# Editing an antibody Fv against pyocin activator protein PrtN

The target is pyocin activator protein PrtN: MNTLFLLMAQYNGQVIIPLGQVCRDYFTHLTPDMFQRKALAGQIKIPITRMESSQKSAKGIHLQDLAAYLDEQRAAAIKECNQLCA

The starting binder, numbered sequentially along each chain, is: VH: QVQLVESGGGVVRPGRSLRLSCAASGFTFSDSAMNWVRQAPGKGLEWVAYISDDGNEQYYRDSVKGRFTISRDDSKNTLYLQMNSLRTEDTAVYYCARDIEIEYYGVNYHPGMGVWGLGTTVTVSS VL: DIVMTQSPLSLSVTPGEPASISCRSSQSLSADDGYSLVDWYLQKPGHSPQLLIYLASNRASGVPDRFSGSGSGTEYTLKISRVEAEDVGVYYCMQSLEFPATFGQGTKLEIK

Predicted complex (target, then binder):
């Protein structure tokens, strides 16, 4: 199952999802401000896409970047599972 | 000139309330995240509360959570701290502080308190 | 809560000599390739605090270049290359990666 296609189904084909909605759906412990702090610290490796160059409140996550992040998290989990099960 | 001026401090008995105000001038207040920081007599700095630039996120230290409320009125360029059920351990100088704003990869961050007020003194004693 | 532990808590320095203050966090504040949300503040006697360093290593506007910050992970250092009389006061580190934001205990710098 392709992660990007699943996300397209979840978000009705919307390409850039507002940061607040991504946090509610995938980062339930984080507000947008906390998400941005952890991204700056390198703890969450997802590009934040600006909707307009001059407006700081217009921030979102591109579905391809969210899909890539989820796939990386899955790959890390599989690696850890293999180590525990070896 | 960038300026923060606190007011509303005073001497009160335990269990009472005070509201602190912080008047901002010389910058775009609505773009700024704001903090309250306190310092008990002879003690170090203690962070109290934070409010985001759009006002939608507020955080508190555990010892004041449920008793203190941070708020902002962007039309008046004013930050507030409503302090209810005051205790003797709340005795301190209270500072308001504005975070600096840094743009990094097209996203704005608030990494440090670049502007501080002069402080207002709150004394809670019986 | 993230605990910030400063060392030393008191420091007496001859004018013109270097000074170094360390701050250790109870958990890592950055990945290897990330920025550390660590600030350094100076409170001069009788004054409000002032920002010296943000993001561990960036000098705030108007701060002399004799002040420098460094560190990553759990270890952070403020250095003053040549201490001057105006540098007297209490120095604080602070993290703002997580709420509650937390200060170190403070380091009092005095002139010998």
């Amino acid at each position: 199952m392709n992660t990007l296609f699943l996300l397209m189904a979840q978000y009705n084909g919307q390409v850039i999802i507002p940061l607040g909605q991504v946090c509610r759906d995938y980062f339930t412990h984080l507000t947008p401000d906390m998400f941005q702090r952890k991204a700056l610290a390198g703890q969450i490796k997802i590009p934040i896409t600006r909707m307009e160059s001059s407006q700081k409140s217009a921030k979102g996550i591109h579905l391809q970047d969210l899909a890539a992040y989820l796939d990386e998290q899955r790959a890390a989990a599989i690696k850890e599972c293999n180590q525990l099960c070896a | 000139q960038v300026q923060l001026v606190e007011s509303g401090g005073g001497v009160v008995r335990p269990g009472r309330s005070l509201r602190l105000s912080c008047a901002a001038s010389g910058f775009t207040f609505s773009d700024s995240a704001m903090n309250w920081v306190r310092q008990a007599p002879g003690k170090g700095l203690e962070w109290v509360a934070y409010i985001s630039d759009d006002g939608n996120e507020q955080y508190y230290r555990d010892s004041v959570k449920g008793r203190f409320t941070i708020s902002r009125d962007d039309s008046k360029n004013t930050l507030y701290l409503q302090m209810n059920s005051l205790r003797t351990e709340d005795t301190a100088v209270y500072y308001c502080a504005r975070d600096i704003e840094i743009e990094y990869y097209g996203v704005n961050y608030h990494p440090g308190m670049g502007v501080w007020g002069l402080g207002t003194t709150v004394t809670v004693s019986s | 809560d993230i605990v910030m532990t400063q060392s030393p808590l008191s420091l007496s320095v001859t004018p013109g000599e270097p000074a170094s203050i360390s701050c250790r966090s109870s958990q890592s504040l950055s990945a290897d390739d990330g920025y550390s949300l660590v600030d350094w503040y100076l409170q001069k006697p009788g004054h409000s605090p002032q920002l010296l360093i943000y993001l561990a290593s960036n000098r705030a506007s108007g701060v002399p270049d004799r002040f420098s910050g460094s560190g990553s992970g759990t270890e952070y250092t403020l250095k003053i290359s040549r201490v001057e009389a105006e540098d007297v006061g209490v120095y604080y580190c602070m993290q703002s990666l997580e709420f509650p934001a937390t200060f170190g205990q403070g380091t009092k710098l005095e002139i010998k």

Nothing here is measured in a lab: every structure and every outcome is a computed prediction.

## The light-chain loops and their heavy-chain partners

If heavy H110D and light A31E, D33E and Y35P go into the binder, is the complex more or less stable? Far less stable, the prediction says, so the starting design remains the incumbent, the best so far. In it, light Ala31 and Tyr35 make backbone hydrogen bonds to target Ala41 and Leu40, and light Asp33 forms a salt bridge with target Lys45. Proline lacks an amide hydrogen and may disturb that backbone pairing, but the variant has no reliable pose to inspect.

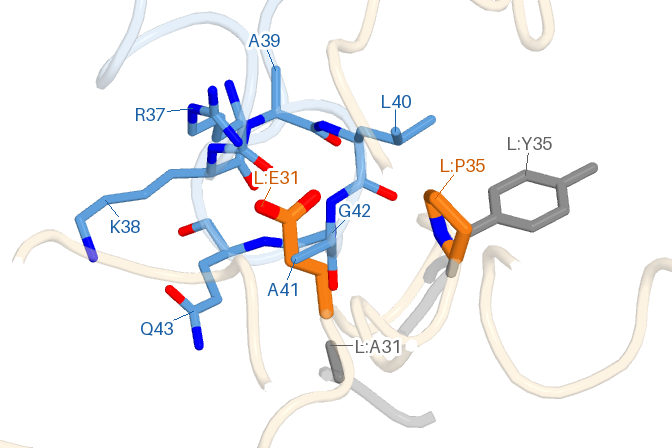
Light A31E and Y35P are laid onto the incumbent's pose near target Leu40 and Ala41, with old side chains gray, new ones orange and target residues blue. Each close-up shows one of several predicted models, with close polar atoms joined by dashes; only those that persist from model to model count as bonds in the text.

Would heavy H110D with light A31E, Y35P and F99Y hurt the binder's grip? Yes, predicted binding is much weaker. This step leaves light Asp33 alone and alters light Phe99, which rests against target Met34 and Arg37. Again the binder cannot be placed with confidence, so suspicion falls on the shared edits, though on none individually.

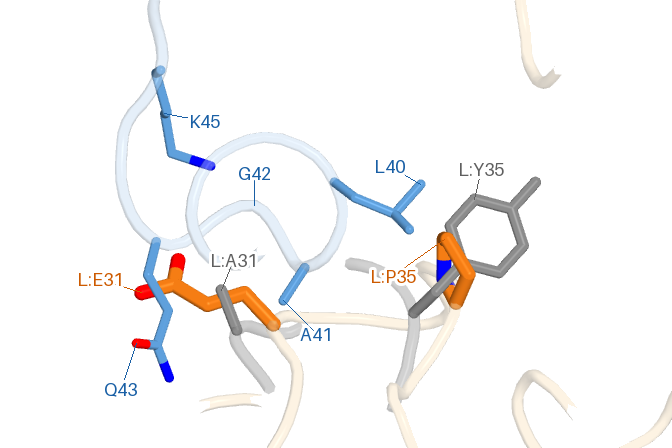
Light A31E and Y35P appear beside target Leu40, Ala41 and Gly42.

Does heavy Y50R with light S30V and F99E make the association less stable? Yes, far less stable in the model. Heavy Tyr50 hydrogen-bonds to target Asp33 and Arg37, light Phe99 covers target Met34 and Arg37, and light Ser30 grazes target Ala41 and Gln43. Trading both rings for charges may spoil the packing, but no dependable pose emerges to show it.

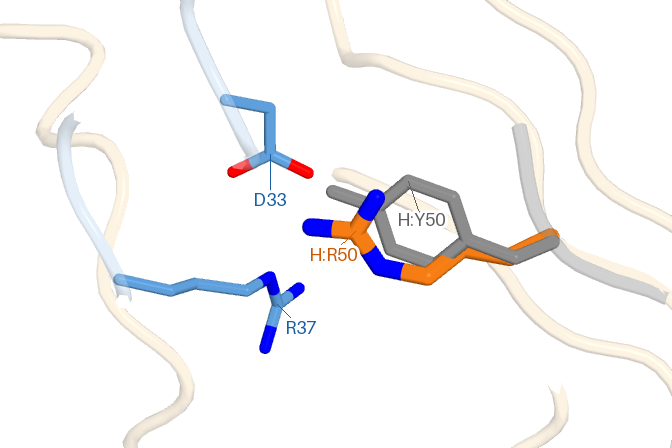
Heavy Y50R is overlaid on the incumbent's pose beside target Asp33 and Arg37.

What do heavy I100A and H110D with light Y35P do to affinity? Predicted affinity decreases. Light Pro35 still lies against target Leu40 but loses the backbone hydrogen bond. Heavy position 100 has no steady contact either way, and heavy Asp110 gives up histidine's faint touch on target Arg37. Elsewhere, light Leu97 gains target Gln43, but heavy Tyr50 loses its bond to target Arg37 and heavy Val107 leaves target Ile48 and Lys59. The lost hydrogen bonds plausibly contribute.

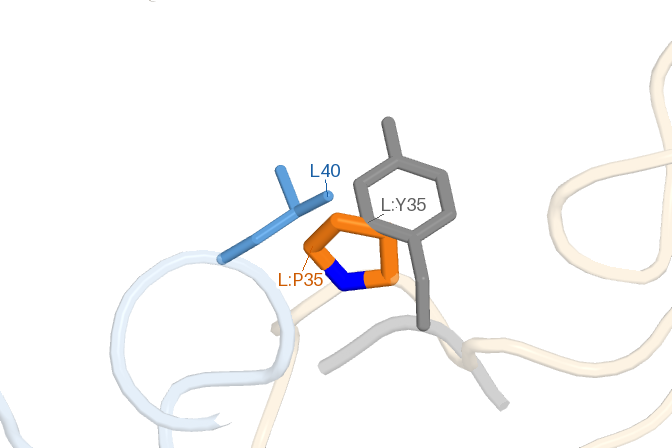
Light Y35P is shown with target Leu40.

## The tip of heavy CDR-H3

If heavy G106Y, N108W and Y109L go in, is the complex more or less stable? About equally stable by prediction, so the incumbent stays. The new rings at heavy 106 and 108 only skim the target. Heavy Leu109 keeps tyrosine's contact with target Leu40 but not Gln36. Heavy Glu103 gains packing against target Arg50, while heavy Val107 loses target Ile48 and Lys59. The added bulk seems to bury little useful surface.

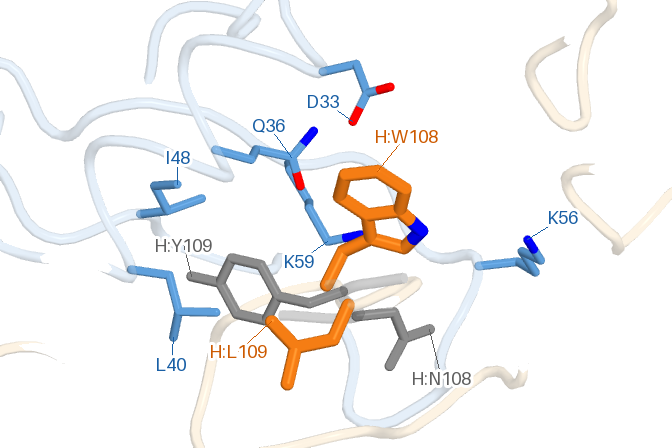
Heavy N108W and Y109L appear near target Gln36, Leu40 and Lys59.

## Light CDR-L1 at the end of the target helix

Would light S30L hurt the grip? Yes, it is expected to weaken binding sharply. Serine only brushes target Ala41 and Gln43, yet leucine leaves no trustworthy pose. A larger, nonpolar side chain may crowd this edge or reshape the loop.

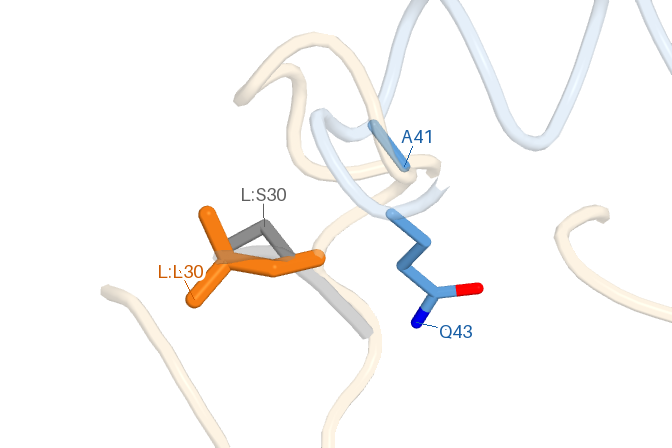
Light S30L is superimposed on the incumbent's pose near target Ala41 and Gln43.

Does light S30G make the association less stable? No, the modelled association becomes more stable, and this variant is the new incumbent. Glycine touches target Ala41 and Gln43 as lightly as serine does, but light Leu37 now packs against target Ala41 and light Leu97 against target Gln43. Heavy Asp53 loses its salt bridge to target Lys56. Glycine's small size and flexible backbone may let the light chain settle closer.

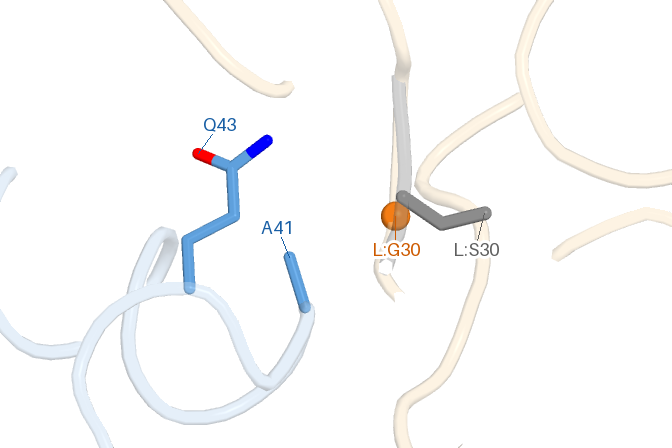
Light S30G is shown beside target Ala41 and Gln43.

How do light G30Y, G34F, Y35I and S96M affect affinity? Computed affinity falls steeply, with no convincing pose. In the incumbent, both glycines skirt the target around Ala41, while the backbones of light Tyr35 and Ser96 bond to target Leu40 and Arg37. Rings in place of glycines probably obstruct that close approach, although this step isolates no edit.

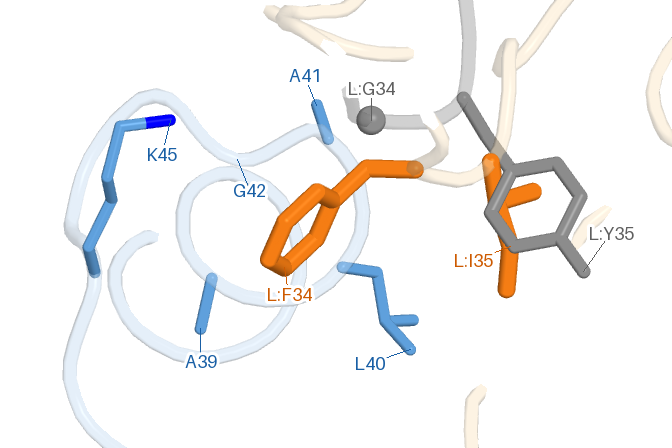
Light G34F and Y35I appear with target Leu40, Ala41 and Gly42.

## Heavy CDR-H3 and the adjoining light loops

If heavy V107E and Y109V go in with light L97T, is the complex more or less stable? It is predicted to be much less stable, and its pose is uncertain. Before the edits, heavy Val107 meets target Ile48, heavy Tyr109 meets target Gln36 and Leu40, and light Leu97 meets target Lys38 and Gln43. Putting a charge beside isoleucine and shrinking the other side chains likely erodes the nonpolar packing.

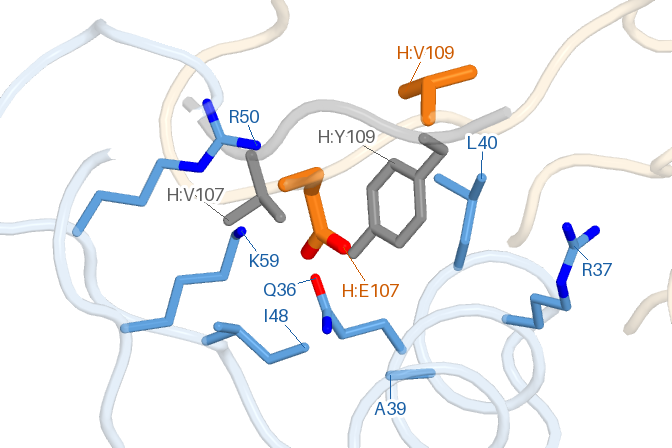
Heavy V107E and Y109V are shown near target Gln36, Leu40 and Ile48.

Would heavy H110D alone hurt the grip? Yes, modelled binding weakens. Histidine grazes target Arg37, and aspartate grazes both target Arg37 and Gln55 without forming a salt bridge. Heavy Tyr50 again loses its hydrogen bond to target Arg37, suggesting an indirect cost in this setting.

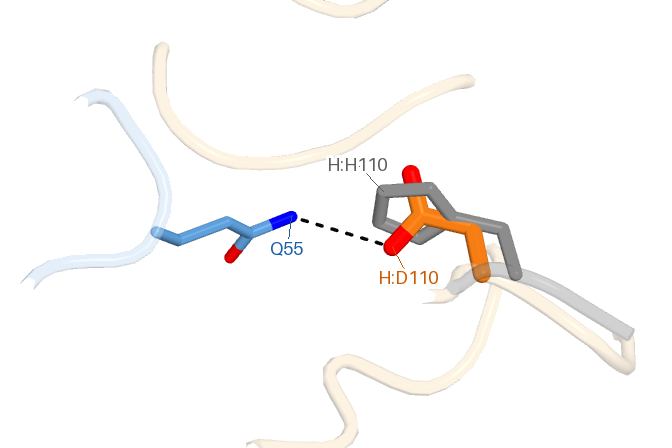
Heavy H110D appears beside target Gln55.

Do heavy H110D and P111V with light A31E and A101F make the association less stable? No, predicted stability rises, and all four edits pass into the incumbent. Light Phe101 packs against target Arg37, where alanine has no steady contact. Light Glu31 keeps the backbone bond to target Ala41 and extends its packing from target Gly42 to Gln43. Heavy Val111 newly brushes target Leu40, and heavy Asp110 lightly touches target Arg37 and Lys56.

Target Lys56 also gains salt bridges with heavy Asp53 and Glu101, and swaps a backbone partner, heavy Ser30, for heavy Asp31. Since heavy H110D is unfavorable alone, its companions apparently offset its cost or change its surroundings.

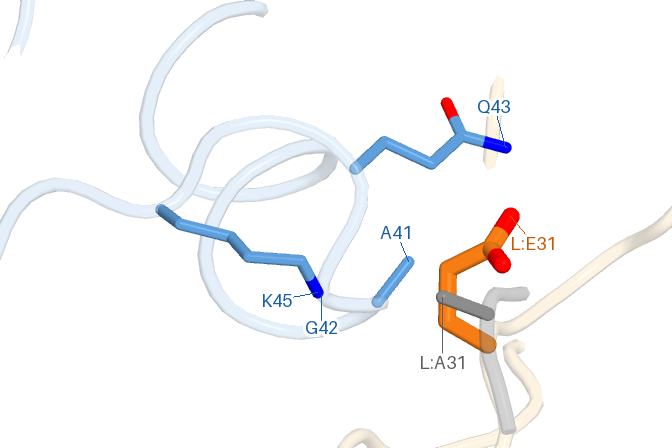
Light A31E is shown with target Ala41, Gly42 and Gln43.

What does light D33E do to affinity? No discernible effect is predicted, and the incumbent keeps aspartate. The longer glutamate reduces the salt bridge with target Lys45 to a glancing contact, which suggests that this pair contributes little.

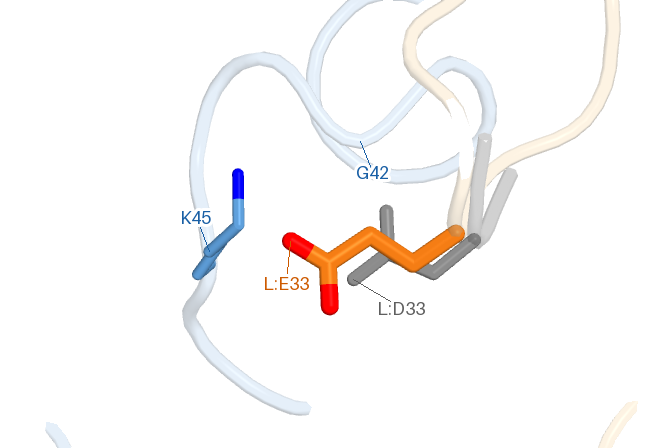
Light D33E appears near target Gly42 and Lys45.

## Heavy CDR-H2 and the loops around target Asp33 and Lys56

If heavy S52I and N108P go in with light F99Y, is the complex more or less stable? More stable, as computed, and this variant becomes the incumbent. Heavy Ile52 reaches target Asp33, where serine makes no lasting contact. Heavy Pro108 keeps asparagine's contact with target Lys56 and backbone bond to target Lys59, and adds packing against target Arg50 and Lys59.

Light Tyr99 stays on target Met34 and, now carrying a hydroxyl, hydrogen-bonds to target Asp33 and Arg37. Heavy Tyr59 gains packing on target Asp33 as heavy Tyr50 lets go of it, and heavy Asp53 loses its bridge to target Lys56. Any of the three edits could supply the gain.

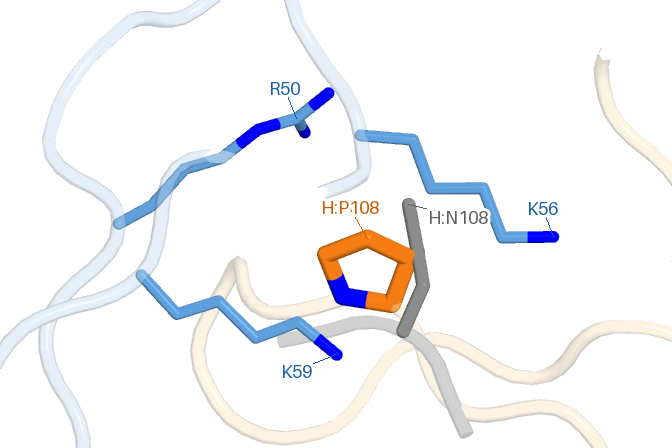
Heavy N108P is shown among target Arg50, Lys56 and Lys59.

Would heavy Y59F hurt the grip? No, binding is expected to hold steady, and the incumbent is unchanged. Phenylalanine gives up the hydrogen bond and packing with target Thr31 but still covers target Asp33 and Met34, while heavy Asp53 regains target Lys56. The hydroxyl appears dispensable.

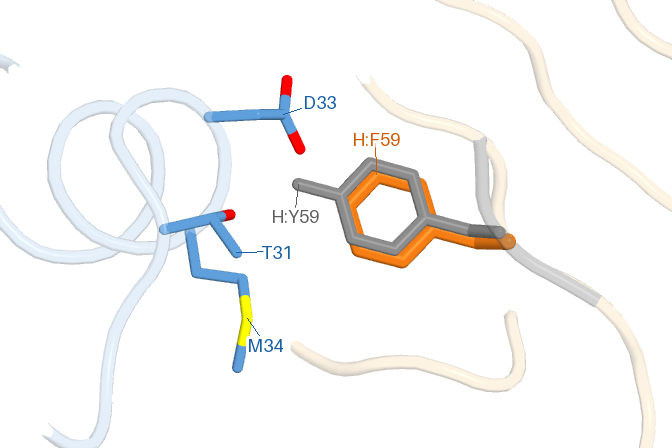
Heavy Y59F appears with target Thr31, Asp33 and Met34.

Do heavy D31W, Y50W and P108H with light Y99Q make the association less stable? Yes, predicted stability drops, so none is kept. Heavy Trp31 replaces a backbone bond to target Lys56 with packing, and heavy Trp50 leans on target Asp33 instead of bonding to target Arg37. Heavy His108 exchanges proline's contacts for a backbone bond to target Gln36, and light Gln99 merely grazes target Met34. Heavy Asp110 also ends up near the like-charged target Asp33. Losing hydrogen bonds to target Arg37 is a plausible part of the cost.

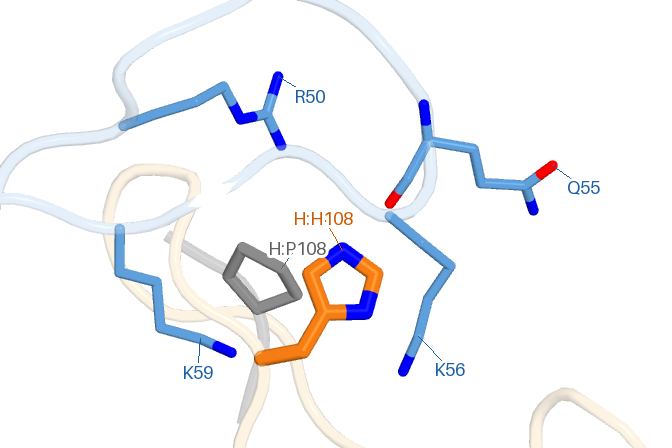
Heavy P108H is shown near target Arg50, Lys56 and Lys59.

## The whole interface

The best design carries heavy S52I, N108P, H110D and P111V with light S30G, A31E, F99Y and A101F. It has a confidently modelled interface and is predicted to bind far better than the start.

Its sequence is: VH: QVQLVESGGGVVRPGRSLRLSCAASGFTFSDSAMNWVRQAPGKGLEWVAYIIDDGNEQYYRDSVKGRFTISRDDSKNTLYLQMNSLRTEDTAVYYCARDIEIEYYGVPYDVGMGVWGLGTTVTVSS VL: DIVMTQSPLSLSVTPGEPASISCRSSQSLGEDDGYSLVDWYLQKPGHSPQLLIYLASNRASGVPDRFSGSGSGTEYTLKISRVEAEDVGVYYCMQSLEYPFTFGQGTKLEIK

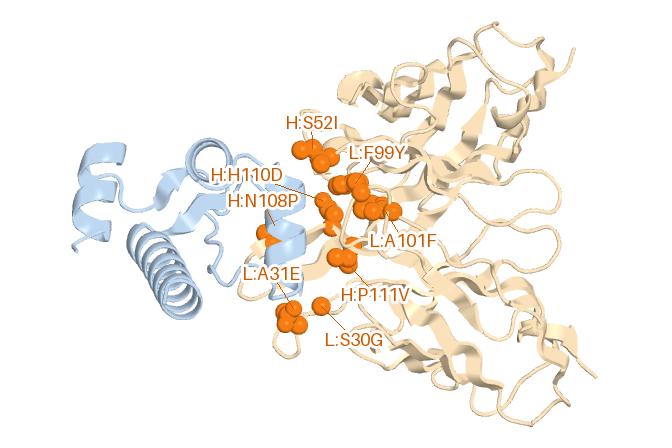
The final complex shows the target in pale blue and the binder in pale orange, with side chains that differ from the start as orange spheres.

What does PrtN want from a binder? Around target Asp33, Met34 and Arg37, the predictions favor aromatic rings: hydrogen-bonding tyrosines at heavy 50 and light 99, phenylalanine at light 101, and either ring at heavy 59. At target Leu40 and Ala41, they favor backbone pairing through light 35 and 31, glycine at light 30, and nonpolar packing from light Leu37 and heavy Tyr104 and Tyr109. Heavy Val107 and Pro108 cover target Ile48, Arg50 and Lys59, while acidic heavy Glu101 and Asp110 both form salt bridges with target Lys56 in the final model.

The predictions disfavor bulk at light 30 and heavy H110D on its own. Less certainly, because these edits come in groups, they also argue against proline at light 35, a ring at light 34, and charges at heavy 50, heavy 107 or light 99.